Scientist: The target is a bacterial transcriptional regulator of the XRE family: MSESISPLTNYGERIRTLRNRQGMELEQLAELTETTPEMMNRIERSLAHPSFSMIERMARVLGVPYEHLLRDIWPAQMIFQQEEDQKIIDLPSS

The starting design is a 93-residue minibinder: SIDLPFLLDFLKFFSEKQLQQMVDYDEKHGDPDSEEHIINMIELQFLLGLKKHGSIEKALKYVKKFGKKKYKNSKKRQKIFNKAYKELKKEAQ

The predicted pose of the binder on its target:
């Protein structure tokens, strides 16, 4: 049996909702985030995983903190799993 | 383009173990011909390299070694990787 973790959530619906609230077309969002309409369509359908750089550009364009998008894109079990089971390990000692 | 200060901010959200899990997942499920996927792999490997080695210089070497091994059999993927790696290295200078 392979992986039980599914990192791709339904984050695309949230991105689409935020874009629609601003009256923005998909092609417009793609242009402003420096990607193609095809790639943005895949992102809004939760079929492609955006990079951290893409997350930052989308957050800027959509007017939300990038942390809000980060929580939607990466599943809670990868980000918040350790709050209940184990302490989250921060940076190594500096 | 890659914004290094912004990328470094993600270190506070993820442990080395979590970053490794992200790398493993995205290597299995990402489209290896997608520019966005290759950029995502560079960013994840850079953060993982920072967790493992503790310095930007060593993390850059970690990413370069990864890309040389991972993309050596594809000119298209190599070109995408090299362009993004050069941007990362320039930002880190």
């Amino acid at each position: 049996m392979s992986e039980s973790i599914s990192p791709l959530t339904n984050y695309g619906e949230r991105i689409r909702t935020l874009r629609n609230r601003q009256g923005m077309e998909l092609e417009q969002l793609a242009e402003l985030t420096e990607t193609t309409p095809e790639m943005m369509n895949r992102i809004e359908r939760s079929l492609a995983h955006p990079s951290f750089s893409m997350i930052e550009r989308m957050a800027r364009v959509l007017g939300v903190p990038y942390e809000h998008l980060l929580r939607d894109i990466w599943p809670a079990q990868m980000i918040f799993q350790q709050e209940e089971d184990q302490k989250i390990i921060d940076l190594p000692s500096s | 383009s890659i914004d290094l200060p912004f990328l470094l901010d993600f270190l506070k959200f993820f442990s080395e173990k979590q970053l490794q899990q992200m790398v493993d997942y995205d290597e299995k499920h990402g489209d290896p011909d997608s520019e966005e996927h290759i950029i995502n792999m560079i960013e994840l490997q850079f953060l993982l390299g920072l967790k493992k080695h503790g310095s930007i210089e060593k993390a850059l070497k970690y990413v370069k070694k990864f890309g040389k091994k991972k993309y050596k059999n594809s000119k298209k993927r190599q070109k995408i990787f090299n362009k993004a790696y050069k941007e990362l290295k320039k930002e880190a200078q």

Where do they meet?

Colleague: Every structure and outcome here is a computed prediction, with nothing measured experimentally. Hydrophobic binder residues, mostly from the first and third helices, gather around the target's Phe52, Tyr66 and Leu70. The third helix also hydrogen-bonds to the target's Ser51 to Ser53 stretch, while the second reaches target Trp74 and Met78.

Scientist: The first candidate has valine in place of Glu43, a third-helix residue that lies against target Phe52 and hydrogen-bonds to Ser53 and the backbone of both. How does it fare against the parent sequence, meaning the best so far?

Colleague: It is predicted to fare worse, so Glu43 stays. No reliable bound arrangement emerges, probably because valine's short, nonpolar side chain cannot supply those bonds.

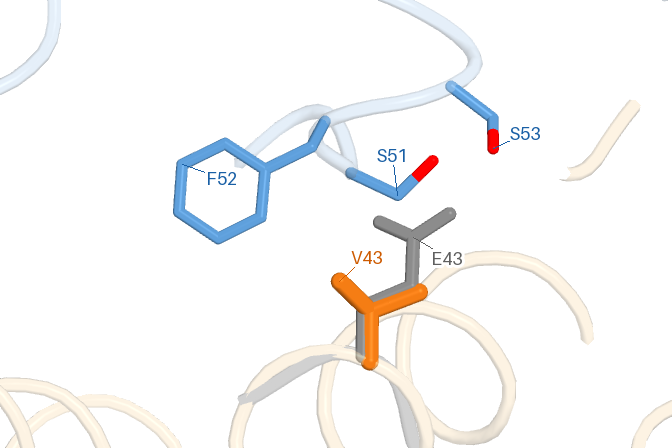
Valine (orange) in place of Glu43 (gray), overlaid on the parent's pose, with target Ser51, Phe52 and Ser53 in blue. In every panel, a dashed line is a polar contact in that particular model; a bond that most other predictions lack is treated as absent in the text.

Scientist: The binder's Ser1 bonds through its backbone to target Ser53. With threonine in its place, how much affinity is retained?

Colleague: About the same amount, by prediction, and serine stays. Threonine only grazes target Glu34, Ser53 and Arg57, so the original bond seems dispensable at this chain end.

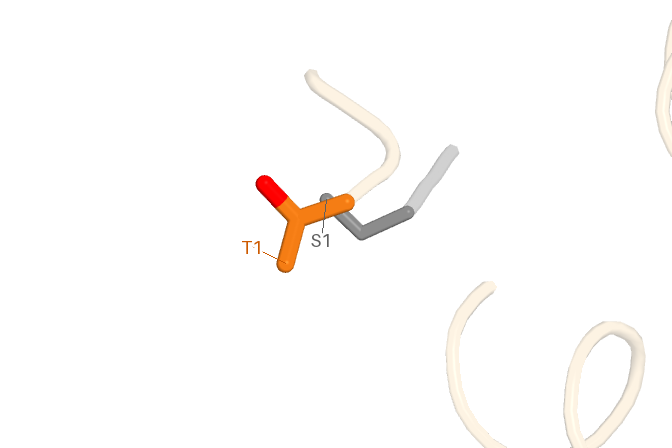
Threonine in place of Ser1, with no target residue near enough to draw.

Scientist: What does asparagine in place of Asp3, a loop residue with no lasting target contact, do to the strength of the complex?

Colleague: It strengthens the modelled complex and is carried forward. Asn3 makes a backbone hydrogen bond to target Ser53, binder Ser1 makes one to target Arg57, and binder Phe6 reaches target Phe52. Removing a negative charge near target Glu56 may let this segment settle closer.

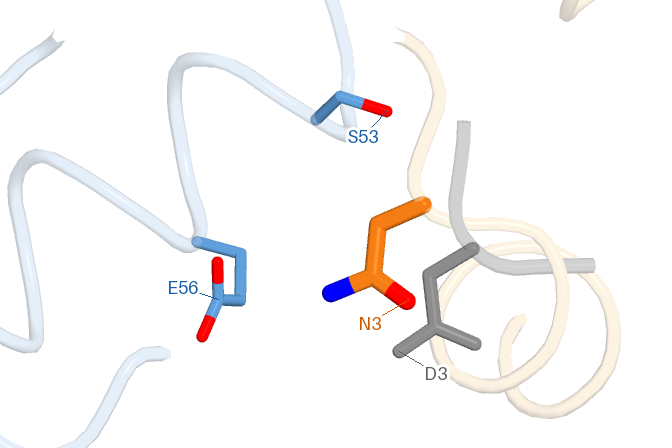
Asparagine in place of Asp3, with target Ser53 and Glu56.

Scientist: Phe13, in the first helix, rests on target Tyr66 and Leu70. If we swap in arginine, does the binder hold on any differently?

Colleague: Yes, it is expected to hold on better, and Arg13 joins the parent sequence. It hydrogen-bonds to target Tyr66 and forms a salt bridge with Glu67, suggesting that this edge of the hydrophobic patch suits a positive charge.

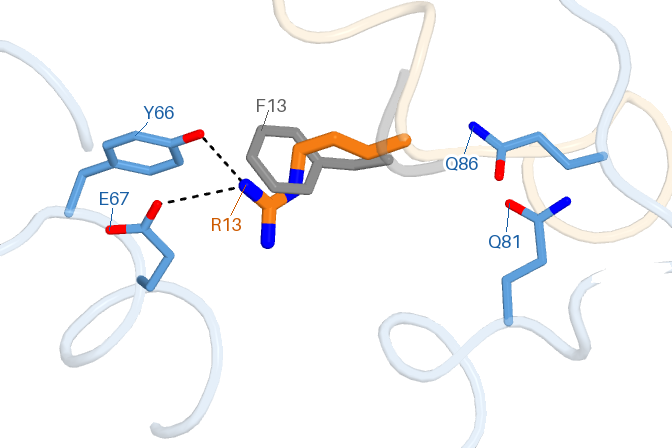
Arginine in place of Phe13, the old binder overlaid on the new pose, with target Tyr66 and Glu67.

Scientist: How does tyrosine in place of that Arg13 fare, given arginine's links to target Tyr66 and Glu67?

Colleague: Worse in the prediction, so arginine remains. Tyrosine lies against target Tyr66 and bonds to it, but makes no salt bridge, and binder Phe6 leaves target Phe52. Both aromatic residues trail arginine, which is consistent with charge helping here.

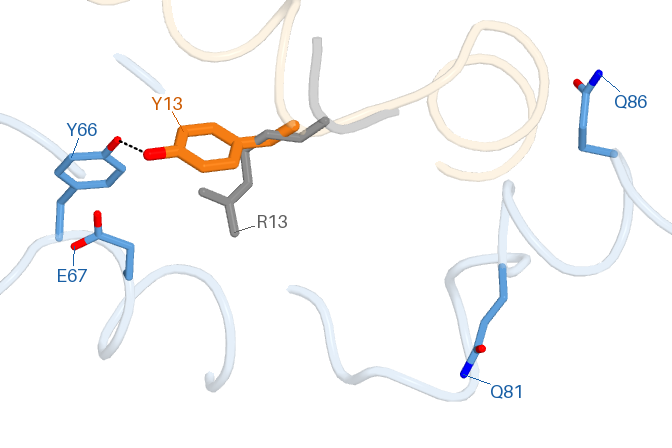
Tyrosine in place of Arg13, with target Tyr66 and Glu67.

Scientist: In the second helix, Gln18 bonds to the backbone of target Met78 and touches Gln81. Does methionine in its place alter affinity?

Colleague: Predicted affinity is about the same, and Gln18 stays. Methionine settles against target Ile79 and Phe80, while binder Arg13 loses its salt bridge and binder Met22 leaves target Met78. The gains and losses may cancel.

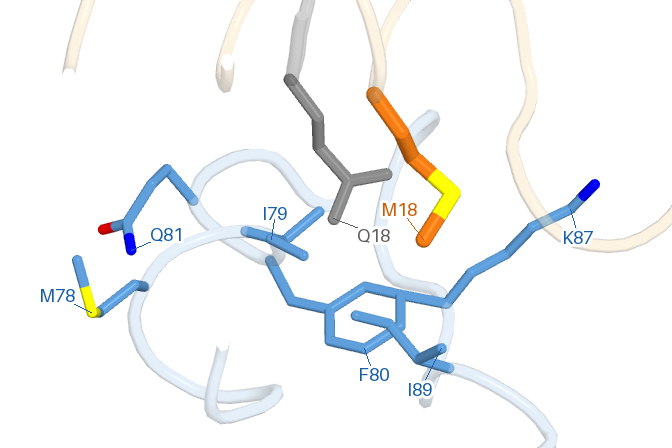
Methionine in place of Gln18, with target Met78, Ile79, Phe80 and Gln81.

Scientist: Ile39, in the third helix, only brushes target Ser51. What does threonine in its place do to the complex?

Colleague: It weakens the predicted complex, so isoleucine is kept. Threonine brushes the same serine, and binder Phe14 even gains contact with target Phe52. The contacts don't explain this result.

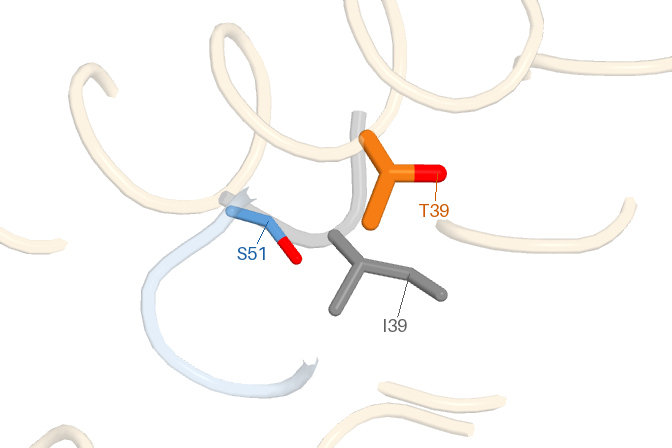
Threonine in place of Ile39, with target Ser51.

Scientist: The second helix's Met22 nestles against target Trp74, Met78 and Ile79. If we swap in glutamine, does the hold change?

Colleague: Yes, the binder is predicted to lose some hold, and Met22 stays. Glutamine keeps only Trp74 of those partners, the binder shifts, and its Gln18 loses the bond to target Met78. A polar amide probably suits this greasy patch poorly.

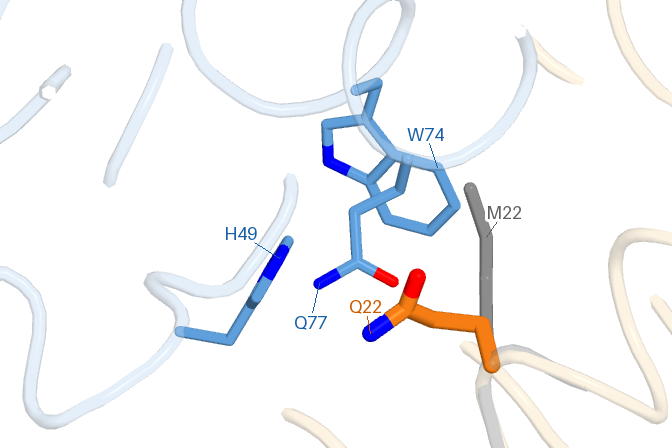
Glutamine in place of Met22, the old binder overlaid on the new pose, with target His49, Trp74 and Gln77.

Scientist: How does a candidate fare with alanine in place of Leu8, a first-helix residue without a steady target partner?

Colleague: About equally, as computed, leaving the parent sequence unchanged. Alanine finds no partner either, so the position appears to contribute little to the interface.

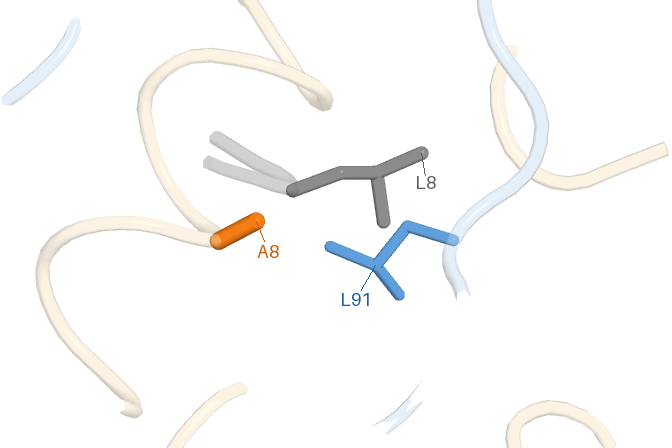
Alanine in place of Leu8, with target Leu91.

Scientist: Phe14, in the loop after the first helix, leans on target Ile79. How much affinity is retained with aspartate in its place?

Colleague: Far less, the prediction says, so Phe14 stays. Aspartate hardly reaches Ile79, binder Phe10 leaves target Tyr66, and binder Gln18 loses its bond to target Met78. Trading a large ring for a small charged group likely unsettles the surrounding hydrophobic packing.

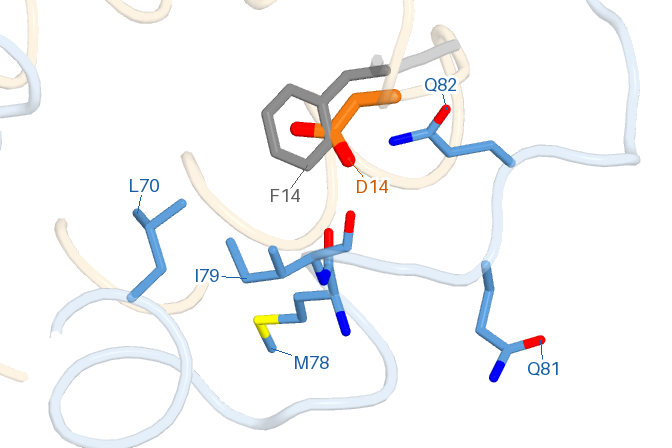
Aspartate in place of Phe14, with target Leu70, Met78 and Ile79.

Scientist: Leu7, in the first helix, sits against target Phe52. What does tyrosine in its place do to binding strength?

Colleague: It weakens predicted binding, and leucine remains. Tyrosine still meets Phe52, but despite new bonds elsewhere, the binder's Ser1 and Asn3 lose theirs to target Glu34 and Ser53. The bulkier ring may displace the start of the chain.

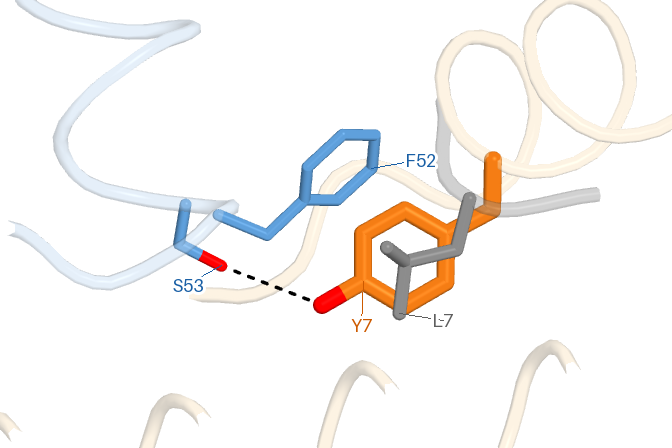
Tyrosine in place of Leu7, with target Phe52 and Ser53.

Scientist: One helical turn along, Phe10 contacts target Phe52, Tyr66 and Leu70. With leucine swapped in, does the binder hold on differently?

Colleague: Yes, its predicted hold is far better, and Leu10 enters the parent sequence. Leucine keeps Phe52 and Tyr66, gives up Leu70, and binder Phe14 now reaches target Phe52. A smaller hydrophobic side chain may let the neighbouring rings fit together better.

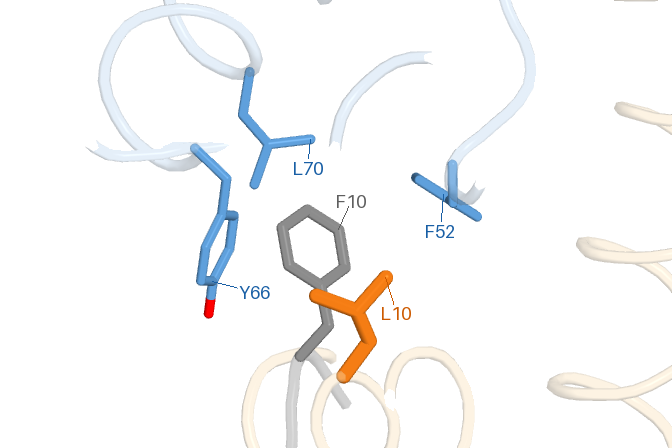
Leucine in place of Phe10, with target Phe52, Tyr66 and Leu70.

Scientist: Binder Glu43 still bonds to target Ser53 and the backbone of Phe52 and Ser53. How does asparagine in its place fare?

Colleague: Far worse, by prediction, so glutamate stays. Asparagine scarcely reaches Ser53, the binder shifts, and its Ser1 and Asn3 lose hydrogen bonds. Taken with valine, this suggests the site needs glutamate's reach, its charge, or both.

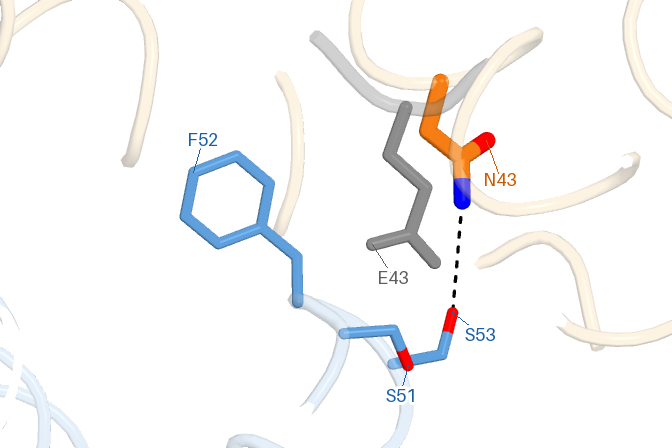
Asparagine in place of Glu43, with target Ser51, Phe52 and Ser53.

Scientist: Take two first-helix swaps together: alanine in place of Leu7, which touches target Phe52, and glutamate in place of Asp9, currently without a steady contact. How does affinity compare?

Colleague: The candidate retains far less predicted affinity, and neither swap is kept. Ala7 loses Phe52, while Glu9 only skims target Tyr66. The lost hydrophobic contact is a plausible cause, but neither swap is seen alone.

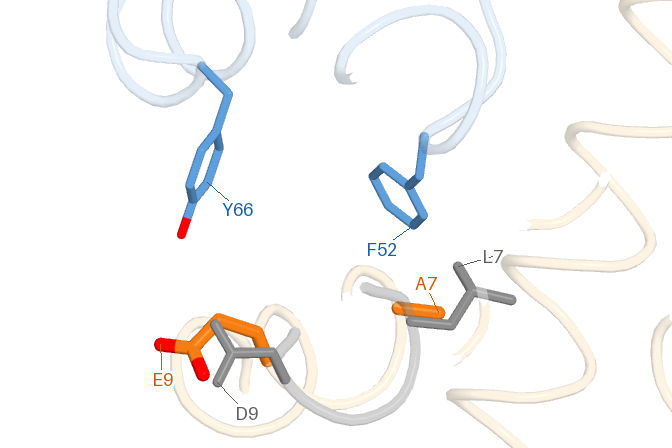
Alanine in place of Leu7 and glutamate in place of Asp9, with target Phe52 and Tyr66.

Scientist: What does glutamate in place of Leu50, a third-helix residue with no stable target contact, do to the complex?

Colleague: Nothing notable to its computed strength, so Leu50 stays. Glutamate doesn't engage the target either, which probably explains why the charge is tolerated.

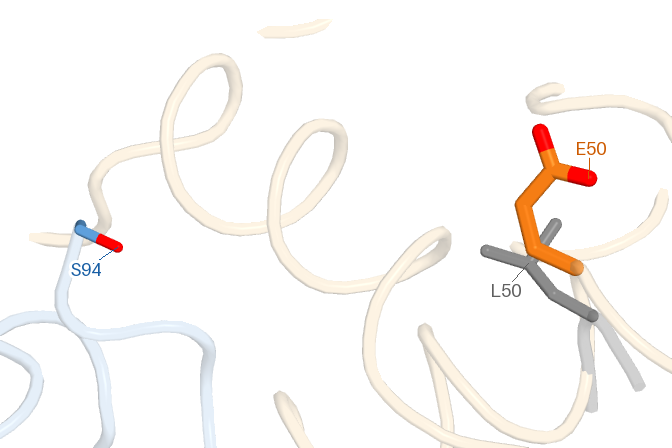
Glutamate in place of Leu50, with target Ser94.

Scientist: The second helix's Asp26 grazes target His49 and Trp74, and Asp31, in the following loop, forms a salt bridge with target Arg42. With isoleucine in place of Asp26 and glutamine in place of Asp31, does the hold change?

Colleague: Yes, the binder is predicted to hold on better, and both swaps go forward. Ile26 fits against target His49 and Trp74, and Gln31 trades the salt bridge for a bond to target Leu47's backbone. Binder Asn40 also gains hydrogen bonds to target His49 and Pro50. The added packing and bonds may both help, though neither swap can take the credit alone.

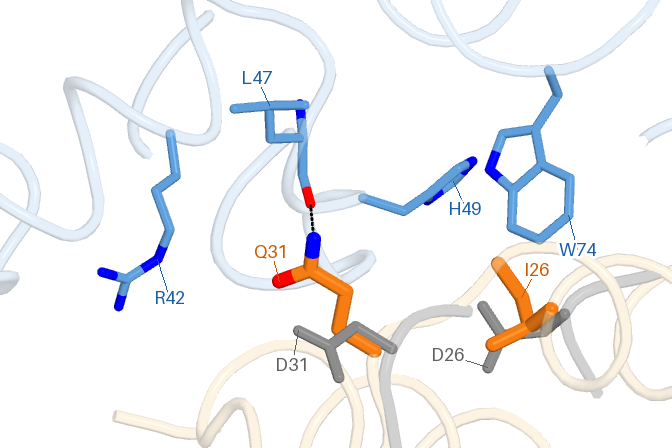
Isoleucine in place of Asp26 and glutamine in place of Asp31, the old binder overlaid on the new pose, with target Arg42, Leu47, His49 and Trp74.

Scientist: How does lysine fare in place of that Gln31, which bonds to target Leu47's backbone?

Colleague: About equally in the prediction, so glutamine stays. Lysine makes only glancing contact with Leu47, suggesting that this hydrogen bond matters little.

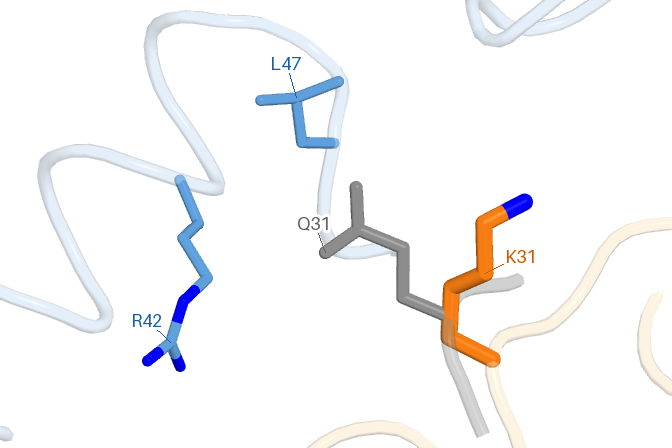
Lysine in place of Gln31, with target Arg42 and Leu47.

Scientist: Which candidate comes out best overall?

Colleague: The one carrying Asn3, Leu10, Arg13, Ile26 and Gln31. It is predicted to bind far better than the starting design, with a confidently modelled interface. Its sequence is: SINLPFLLDLLKRFSEKQLQQMVDYIEKHGQPDSEEHIINMIELQFLLGLKKHGSIEKALKYVKKFGKKKYKNSKKRQKIFNKAYKELKKEAQ

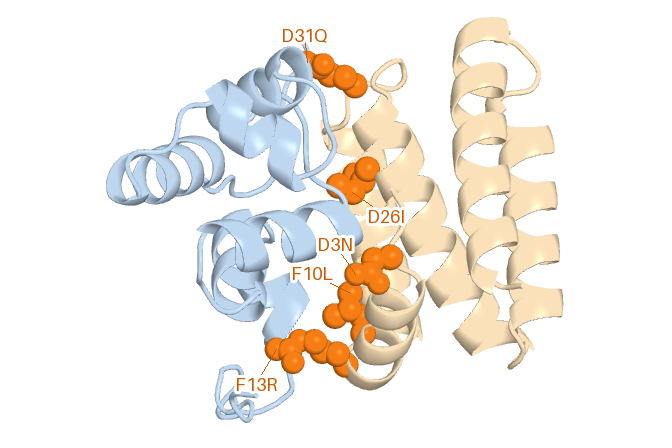
The whole final complex, with the target pale blue, the binder pale orange and the side chains that differ from the start as orange spheres.

Scientist: So what does this target want from a binder?

Colleague: The predictions favor a closely fitted hydrophobic cluster around target Phe52, made of the binder's Phe6, Leu7, Leu10, Phe14, Leu44 and Leu47. Size matters within it, since leucine does better than tyrosine at position 7 and much better than phenylalanine at 10. A second nonpolar group, the binder's Met22, Tyr25 and Ile26, covers target Trp74.

Among polar contacts, they favor glutamate at binder position 43, bonding to the target backbone at Phe52 and Ser53. The binder's Glu36 and Asn40 extend that network along target His49 to Ser51. At the binder's edges, neutral asparagine is preferred to aspartate at 3, and arginine to an aromatic ring at 13, although its salt bridge does not persist in the final model. Isoleucine is preferred to threonine at 39 for unclear reasons, while positions 1, 8, 18, 31 and 50 each tolerate a swap.

The predictions argue against shortening binder Glu43, putting aspartate at 14 or a polar amide at 22, and enlarging or, less certainly, shrinking Leu7.